Scientist: The target is a BEN domain-containing protein from Ixodidae.

Its sequence is: MQVHLGSDIHIPADKWQRLIDEPKDTLFVRKAAKAIWGLQNLYNRSITGTACRRYLYKGGGPGTSVKKALTPTKLQALKSAFEQHLEKYPSKVQNTKRRSNVNRYLADMLKVLKR

The starting nanobody is: QVQLVESGGGLVQAGGSLRLSCAASGRTSNIKARGWFRQAQGKEREFVATINRRGGISYYTNSVKGRFTISRDDATNTVYLQMNSLKPEDTAIYYCAALNTTSVAKVSKAKGYDYWGQGTQVTVSS

A model of the two together, with the target as the first chain:
């Protein structure tokens, strides 16, 4: 059985079950990113991917690598998965606030994966 | 309490398409998911696809992934199954079913579903 998260994004049902059983917002987002992209495809990524413009126009100065944006359809799939997580785990924090933290949780995880 | 009415079945050649509809009426507020099962002659009823009421998440059996698409229209309380690239192996009676939980463990198991339609025949000729 496959679980469709939007667009052409599918994950196996056993991975989905383990993911949706995670009650904590931060851990859910990290696990969802690993399930949707795979760990190898998260290295050297950023949410927007526009950090490379300064590097390119300043004569290719050393020190920072070019980062590709996270794939927009996979990002939308993660946000759809997060909507299911919100429904399963109500909180005193408003869902609008919880949604607003998703990009920050992703960015923090991507920084850790620079190695 | 809840009535499910399927439509859109019929005869189609291999490679063709059909769109099944499942209209729900009655006390539908407790329904958390709706989906489709199918039963071929002499076989057990098998899971095809289910869509959650919220969150935009849907579930598919592996044999229909990429060919079938489940969707819903909340205004008409109707769930659709778009079936493309049909094969003779897709020939079956298709049943709409409704579930009052969204647990992954239950969406693929027929005995977990609370309400059932009468079924619509889909026949795919080679």
């Amino acid at each position: 059985m496959q679980v469709h998260l939007g667009s052409d994004i599918h994950i196996p049902a056993d991975k989905w079950q383990r993911l949706i059983d995670e009650p904590k917002d931060t851990l859910f987002v990290r696990k969802a990113a690993k399930a949707i992209w795979g760990l190898q495809n998260l290295y050297n990524r950023s949410i927007t991917g526009t950090a490379c413009r300064r590097y390119l126009y300043k004569g290719g100065g050393p020190g920072t690598s070019v980062k590709k944006a996270l794939t927009p359809t996979k990002l939308q799939a993660l946000k759809s998965a997060f909507e299911q997580h919100l429904e399963k785990y109500p909180s005193k924090v408003q869902n609008t606030k919880r949604r607003s933290n998703v990009n920050r949780y992703l960015a923090d995880m991507l920084k850790v994966l620079k190695r | 309490q809840v009535q499910l009415v399927e439509s859109g079945g019929g005869l189609v050649q291999a490679g063709g398409s059909l769109r099944l509809s499942c209209a729900a009426s009655g006390r539908t507020s407790n329904i958390k998911a709706r989906g489709w099962f199918r039963q071929a002659q002499g076989k057990e009823r098998e899971f095809v696809a289910t869509i959650n009421r919220r969150g935009g998440i849907s579930y598919y059996t592996n044999s229909v992934k990429g060919r079938f698409t489940i969707s819903r229209d909340d205004a008409t309380n109707t769930v659709y199954l778009q079936m493309n690239s049909l094969k003779p192996e897709d020939t079956a009676i298709y049943y709409c079913a409704a579930l009052n939980t969204t647990s992954v463990a239950k969406v693929s198991k027929a005995k977990g579903y609370d309400y059932w339609g009468q079924g619509t025949q889909v026949t795919v000729s080679s």

The structures are predictions, and every binding outcome is inferred from them, with nothing measured.

Numbering each chain sequentially, what does A105R in the binder's CDR3 do?

Colleague: It is predicted to weaken binding. A small alanine becomes a long, positively charged arginine, but neither version has a reliable placement on the target, so no contact explains the loss.

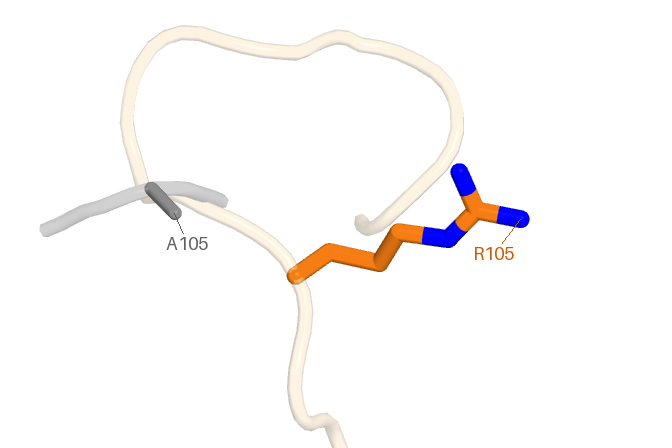
A105R, with the old binder laid onto the new pose, the old side chain gray and the new orange; target residues, blue in other close-ups, are too distant to appear. Throughout, dashed lines are the polar contacts of just the one model drawn; the text counts only contacts that most of the models share.

Scientist: What about S58D, in CDR2?

Colleague: This too is predicted to weaken binding. Aspartate brings a negative charge where serine has a neutral hydroxyl, but what it faces is uncertain, since the complex remains ill defined. The starting sequence stays as the working design.

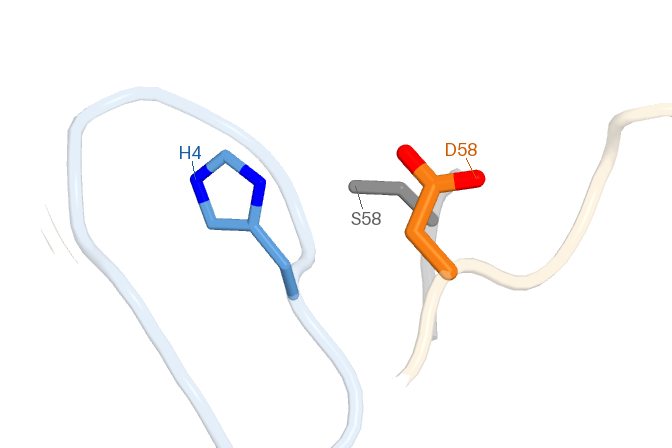
S58D, shown with the target's His4.

Scientist: And G55K, in the same loop?

Colleague: Again, the prediction is weaker binding. Lysine adds bulk and charge while removing glycine's backbone freedom. Without a dependable pose, I can't say which matters.

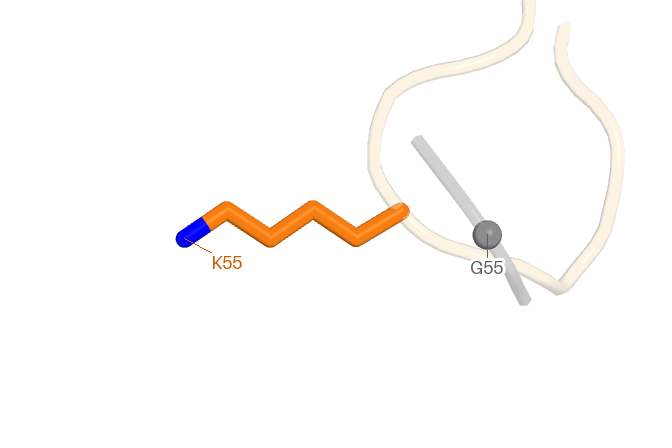
G55K, with the old binder laid onto the new pose and no target residue near enough to draw.

Scientist: What happens with S58M+S108A?

Colleague: The pair is predicted to strengthen binding greatly, and it becomes the working design. The nanobody now has a well-defined position. Its Met58 lies against the target's His4, and their backbones share a hydrogen bond, while Ala108 in CDR3 only grazes the target's Met1. Serine could make the same backbone bond, so methionine may help by covering the histidine ring. The contacts point toward Met58, but the mutations arrive together and neither can take sole credit.

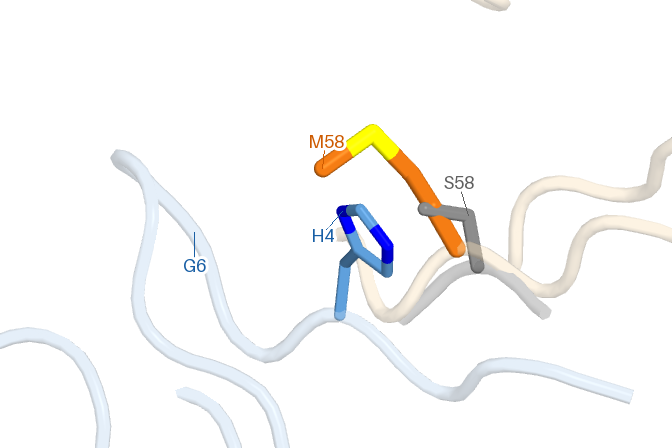
S58M beside the target's His4 and Gly6.

Scientist: From there, how does M58S+Y59I fare?

Colleague: It is predicted to weaken binding sharply. In the working design, CDR2's Tyr59 rests against the target's Met1, Val3 and Trp16 and hydrogen-bonds to that tryptophan. Isoleucine has neither ring nor hydroxyl, and serine gives up the methionine side chain beside the target's His4. The mutant has no reliable pose, and either change could be responsible.

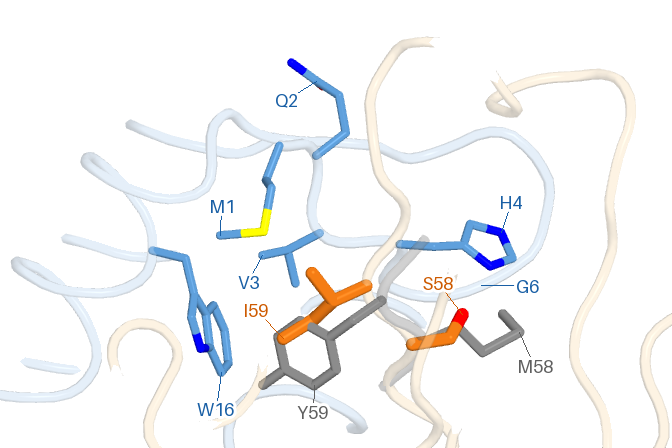
M58S+Y59I with target residues Met1, Gln2, Val3, His4, Gly6 and Trp16.

Scientist: What about I57L+Y59W?

Colleague: Predicted binding is much weaker, and the placement becomes uncertain. The binder's Ile57 normally sits against the target's Leu5, Trp16 and Ser80. Leucine branches at a different point, while tryptophan enlarges the ring at 59 and lacks its hydroxyl. Keeping the side chains hydrophobic and aromatic seems insufficient, suggesting that at least one position needs a more exact match.

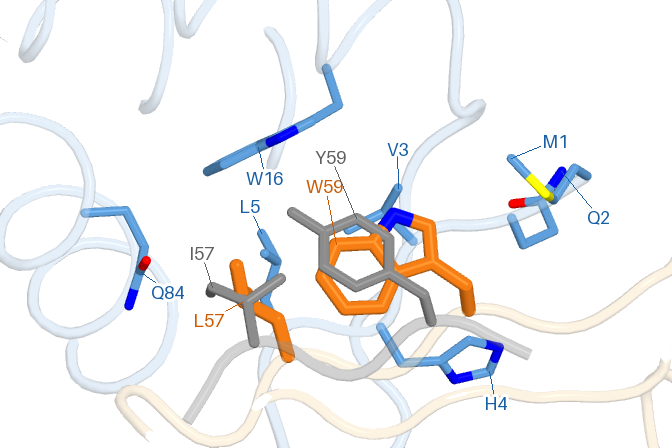
I57L+Y59W with the target's Met1 through Leu5, Trp16 and Gln84.

Scientist: And R54V, also in CDR2?

Colleague: That is predicted to strengthen binding. Arg54 touches the target's Glu87 but also lies near its Arg99, bringing two positive charges together. Valine keeps the Glu87 contact and adds one with the target's Glu83. The gain plausibly comes from less repulsion and a closer fit against this helix, so nearby glutamates don't automatically call for arginine. Val54 joins the working design.

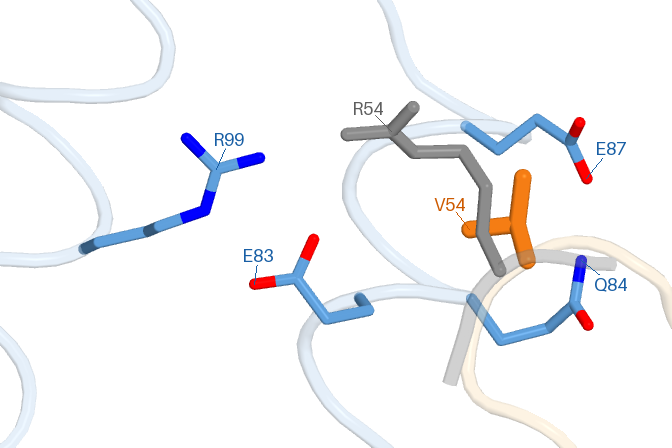
R54V among the target's Glu83, Gln84, Glu87 and Arg99.

Scientist: What does Y59S do?

Colleague: It is predicted to weaken binding severely, leaving no dependable pose. Serine keeps a hydroxyl, but is probably too short to reach the target's Trp16 or cover its Met1 and Val3. As a lone mutation, it shows directly how much the predicted interface relies on Tyr59.

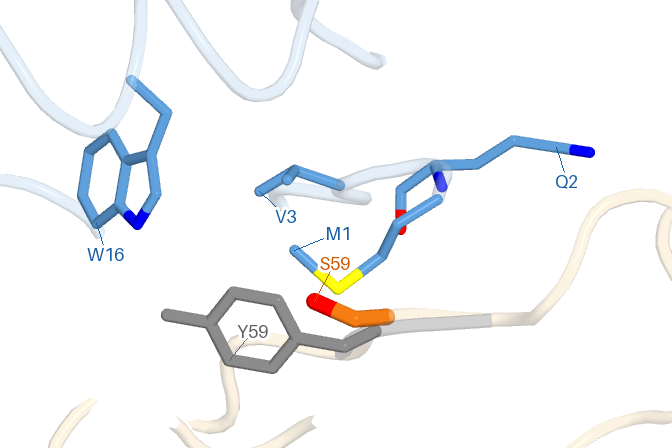
Y59S laid onto the earlier design's pose, with the target's Met1, Gln2, Val3 and Trp16.

Scientist: How about V54G+M58S+A108M?

Colleague: Together they are predicted to weaken binding greatly. Glycine removes the side chain that meets the target's Glu83 and Glu87, serine shortens the one beside its His4, and methionine adds bulk where Ala108 just brushes its Met1. The mutant can't be placed with confidence, and the three effects can't be separated.

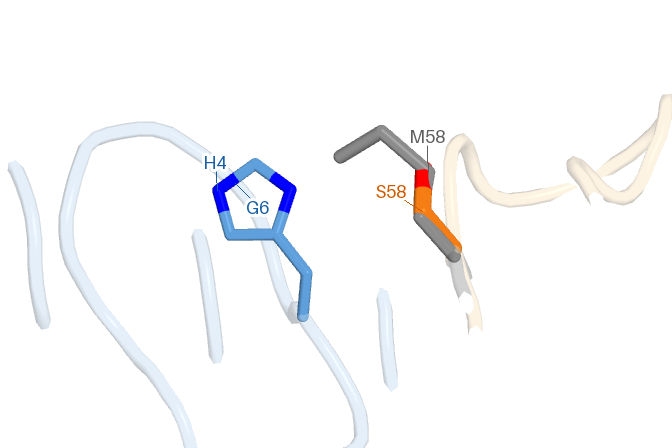
M58S with the target's His4 and Gly6.

Scientist: What does A105R do in the current working design?

Colleague: Predicted binding is essentially unchanged. Ala105 has no consistent partner, whereas arginine reaches the target's Gln17 and forms a salt bridge with its Asp21. The cost of taking a flexible, charged side chain out of water may cancel that attraction. The same mutation is unfavorable in the starting sequence, so its effect depends on the background. Ala105 stays.

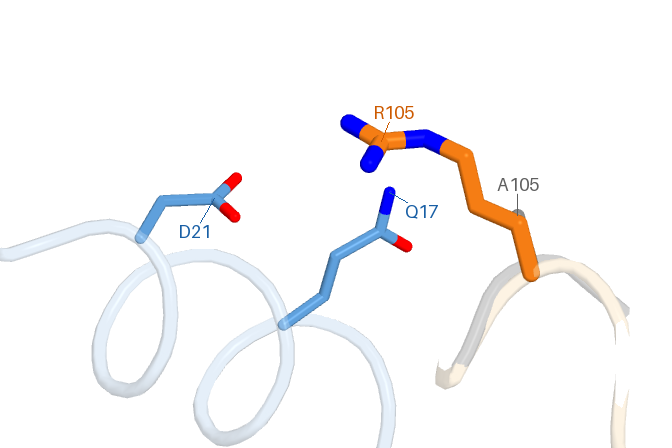
A105R with the target's Gln17 and Asp21.

Scientist: And G55L+I57F+V107F?

Colleague: This mutant is predicted to bind far more weakly, with no settled pose. Beforehand, Gly55 skims the target's Ser80 and Glu83, Ile57 fits against its Leu5, Trp16 and Ser80, and CDR3's Val107 touches its Met1. All three replacements are larger, so crowding is a reasonable guess, though I can't say where.

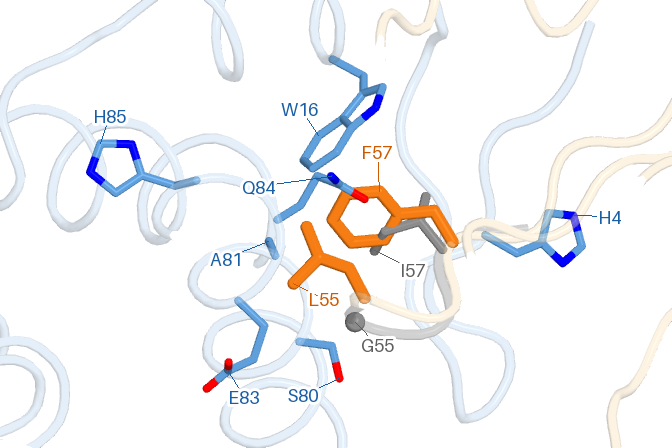
G55L+I57F laid onto the earlier design's pose, with target residues including His4, Trp16, Ser80, Glu83 and Gln84.

Scientist: What about T102N, in CDR3?

Colleague: It leaves predicted binding about the same. Thr102 hydrogen-bonds to the target's Gln84 and Glu87 and also leans on Gln84. Asparagine retains only the bond to Glu87. The position seems to tolerate another small polar residue even with some contact lost, but the working design keeps threonine.

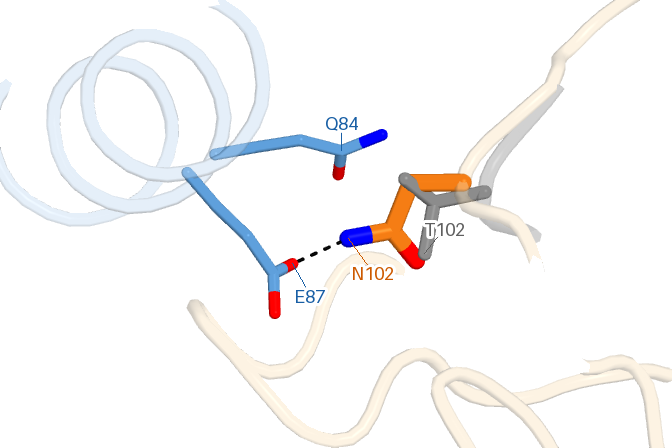
T102N beside the target's Gln84 and Glu87.

Scientist: How does V54G+G56Y turn out?

Colleague: It is predicted to weaken binding by a large margin. Gly54 loses valine's contacts with the target's Glu83 and Glu87. Tyr56 meets the target's Ser80, whereas Gly56 lightly touches its His4. The neighbors change too: the binder's Ile57 trades the target's Leu5 for Gln84, and its Tyr59 no longer lies against the target's Trp16. The loop appears to shift, gaining new contacts at the expense of its hydrophobic ones.

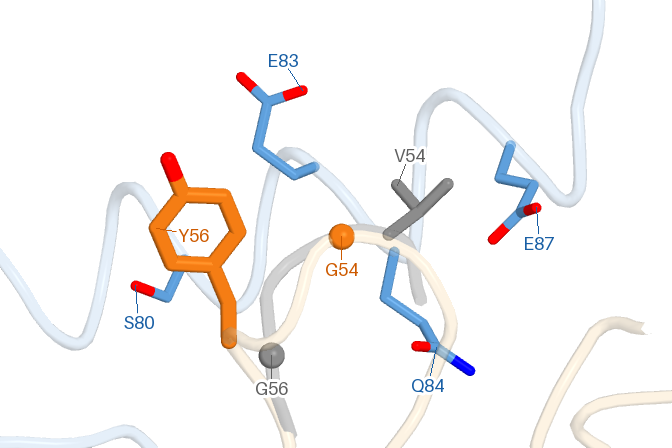
V54G+G56Y with the target's Ser80, Glu83, Gln84 and Glu87.

Scientist: And N52T+V104M+D114L?

Colleague: These are predicted to strengthen binding, and all three enter the working design. In CDR2, Thr52 keeps asparagine's hydrogen bond to the target's Gln84 and also nestles against that residue. In CDR3, Met104 retains valine's contacts with the target's Trp16 and Gln17 and extends to its Met1 and Ala13, as suits a longer, flexible hydrophobic chain. Position 114 has no steady partner before or after. Elsewhere, the binder's Ile57 gains contact with the target's Gln84, while framework Phe47 loses the target's Met1. Fuller packing at 52 and 104 could explain the gain, but no mutant isolates either.

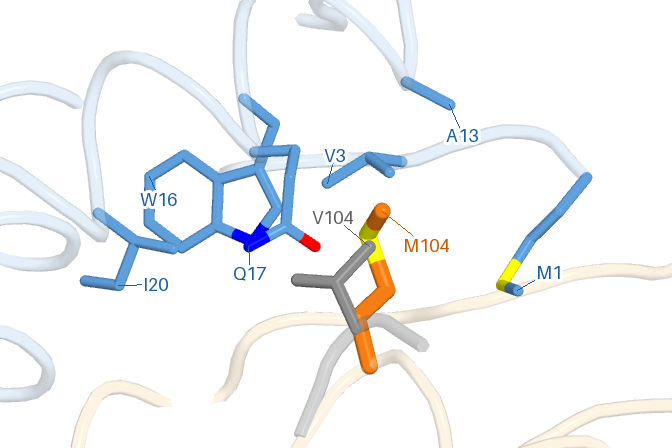
V104M among the target's Met1, Val3, Ala13, Trp16, Gln17 and Ile20.

Scientist: What comes of G55E+M58V+Y59L?

Colleague: Much weaker binding is predicted, and the pose becomes unreliable. Leucine can't reproduce Tyr59's hydrogen bond to the target's Trp16, valine has less reach beside its His4, and glutamate would put negative charge near its Glu83. Losing the tyrosine might be enough, given Y59S, but the others may contribute.

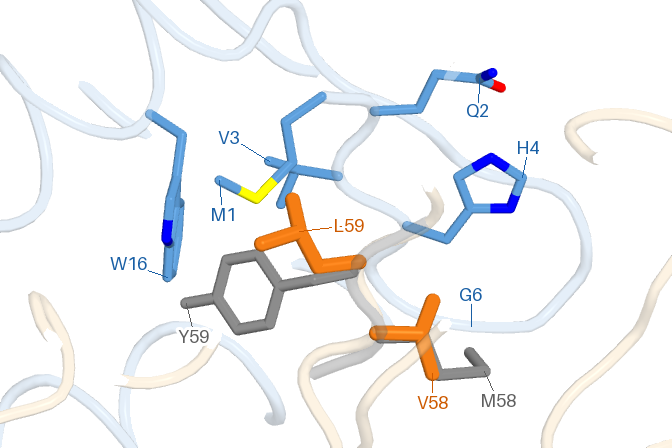
M58V+Y59L laid onto the earlier design's pose, with the target's Met1 through His4, Gly6 and Trp16.

Scientist: What about combining T102N+A105R?

Colleague: The prediction hardly moves, so neither is kept. Here Thr102 touches and hydrogen-bonds to the target's Gln84, and asparagine does both while adding a bond to its Glu87. Arg105, replacing an alanine with no regular contact, merely brushes the target's Gln17, without the earlier salt bridge. An extra polar contact may do little more than replace one with water.

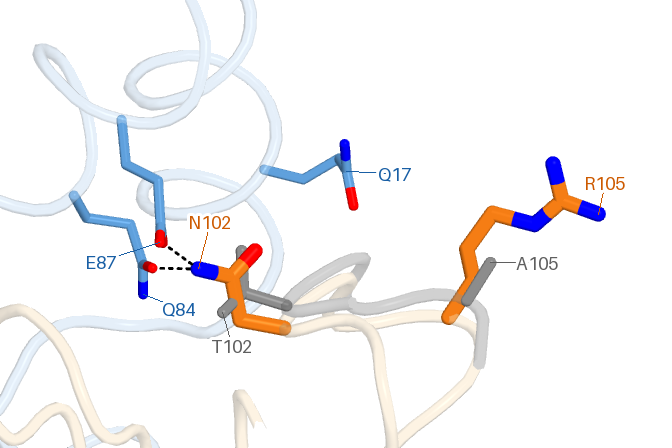
T102N+A105R with the target's Gln17, Gln84 and Glu87.

Scientist: And G55L+I57L+T102P?

Colleague: That combination is predicted to weaken binding drastically, with no trustworthy placement. Leucine at 55 adds bulk close to the target's Ser80 and Glu83, while leucine at 57 reshapes a side chain fitted against its Leu5, Trp16 and Gln84. Proline removes Thr102's ability to donate a hydrogen bond near that glutamine and constrains CDR3. Any of these could disrupt the fit.

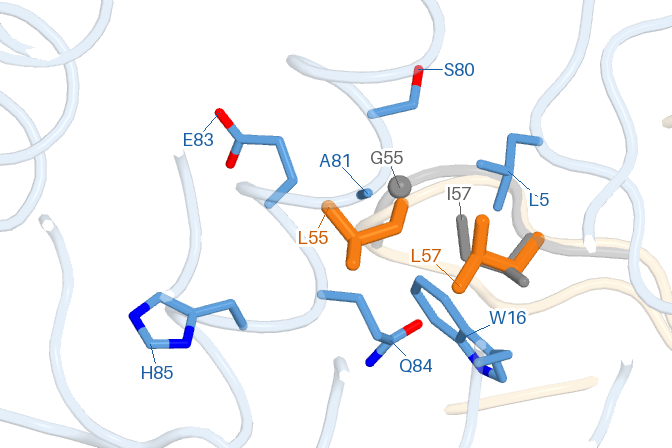
G55L+I57L laid onto the earlier design's pose, with target residues including Leu5, Trp16, Ser80, Glu83 and Gln84.

Scientist: Which design is best overall?

Colleague: The one carrying N52T+R54V+S58M+V104M+S108A+D114L, which has a confidently modelled interface and is predicted to bind far more strongly than the start.

Its sequence is: QVQLVESGGGLVQAGGSLRLSCAASGRTSNIKARGWFRQAQGKEREFVATITRVGGIMYYTNSVKGRFTISRDDATNTVYLQMNSLKPEDTAIYYCAALNTTSMAKVAKAKGYLYWGQGTQVTVSS

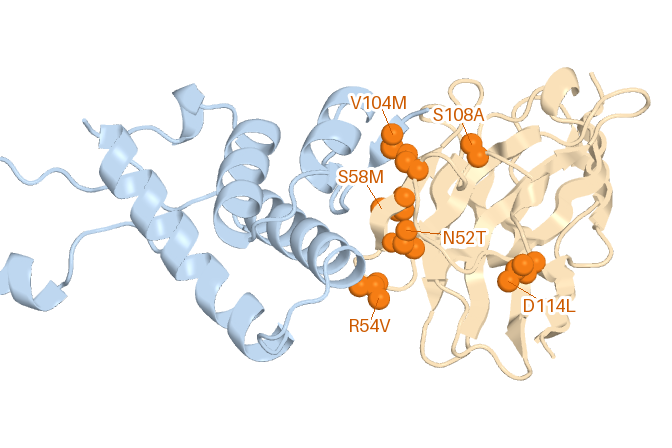
The whole final complex, with the target pale blue, the binder pale orange and side chains that differ from the start as orange spheres.

Scientist: So what does this target want from a binder?

Colleague: The predictions favor closely fitted hydrophobic side chains over the target's Met1, Val3, Leu5 and Trp16. The binder's Tyr59 has the clearest support, offering both a ring and a hydrogen bond, with branched Ile57 and flexible Met104 alongside. The backbones of the binder's Met58 and Tyr60 pair with the target's strand at His4 and Gln2, and both residues rest against His4. Framework Asn62 and Lys65 meet the target's Met1 and Gln2, respectively.

Along the target's helix bearing Glu83, Gln84 and Glu87, they favor a compact, uncharged valine at binder position 54 and small polar residues at 52 and 102 that can hydrogen-bond there. CDR1's Lys32 supplies a salt bridge to Glu87.

They argue against replacing Tyr59, placing positive charge near the target's Arg99, or enlarging the binder's Gly55. Enlarging Gly56, reshaping Ile57 and shortening Val54 or Met58 also look risky, though that evidence comes from combined mutations. Extra polar contacts from 102 or 105 bring no clear predicted gain, so preserving the fit of CDR2 comes first.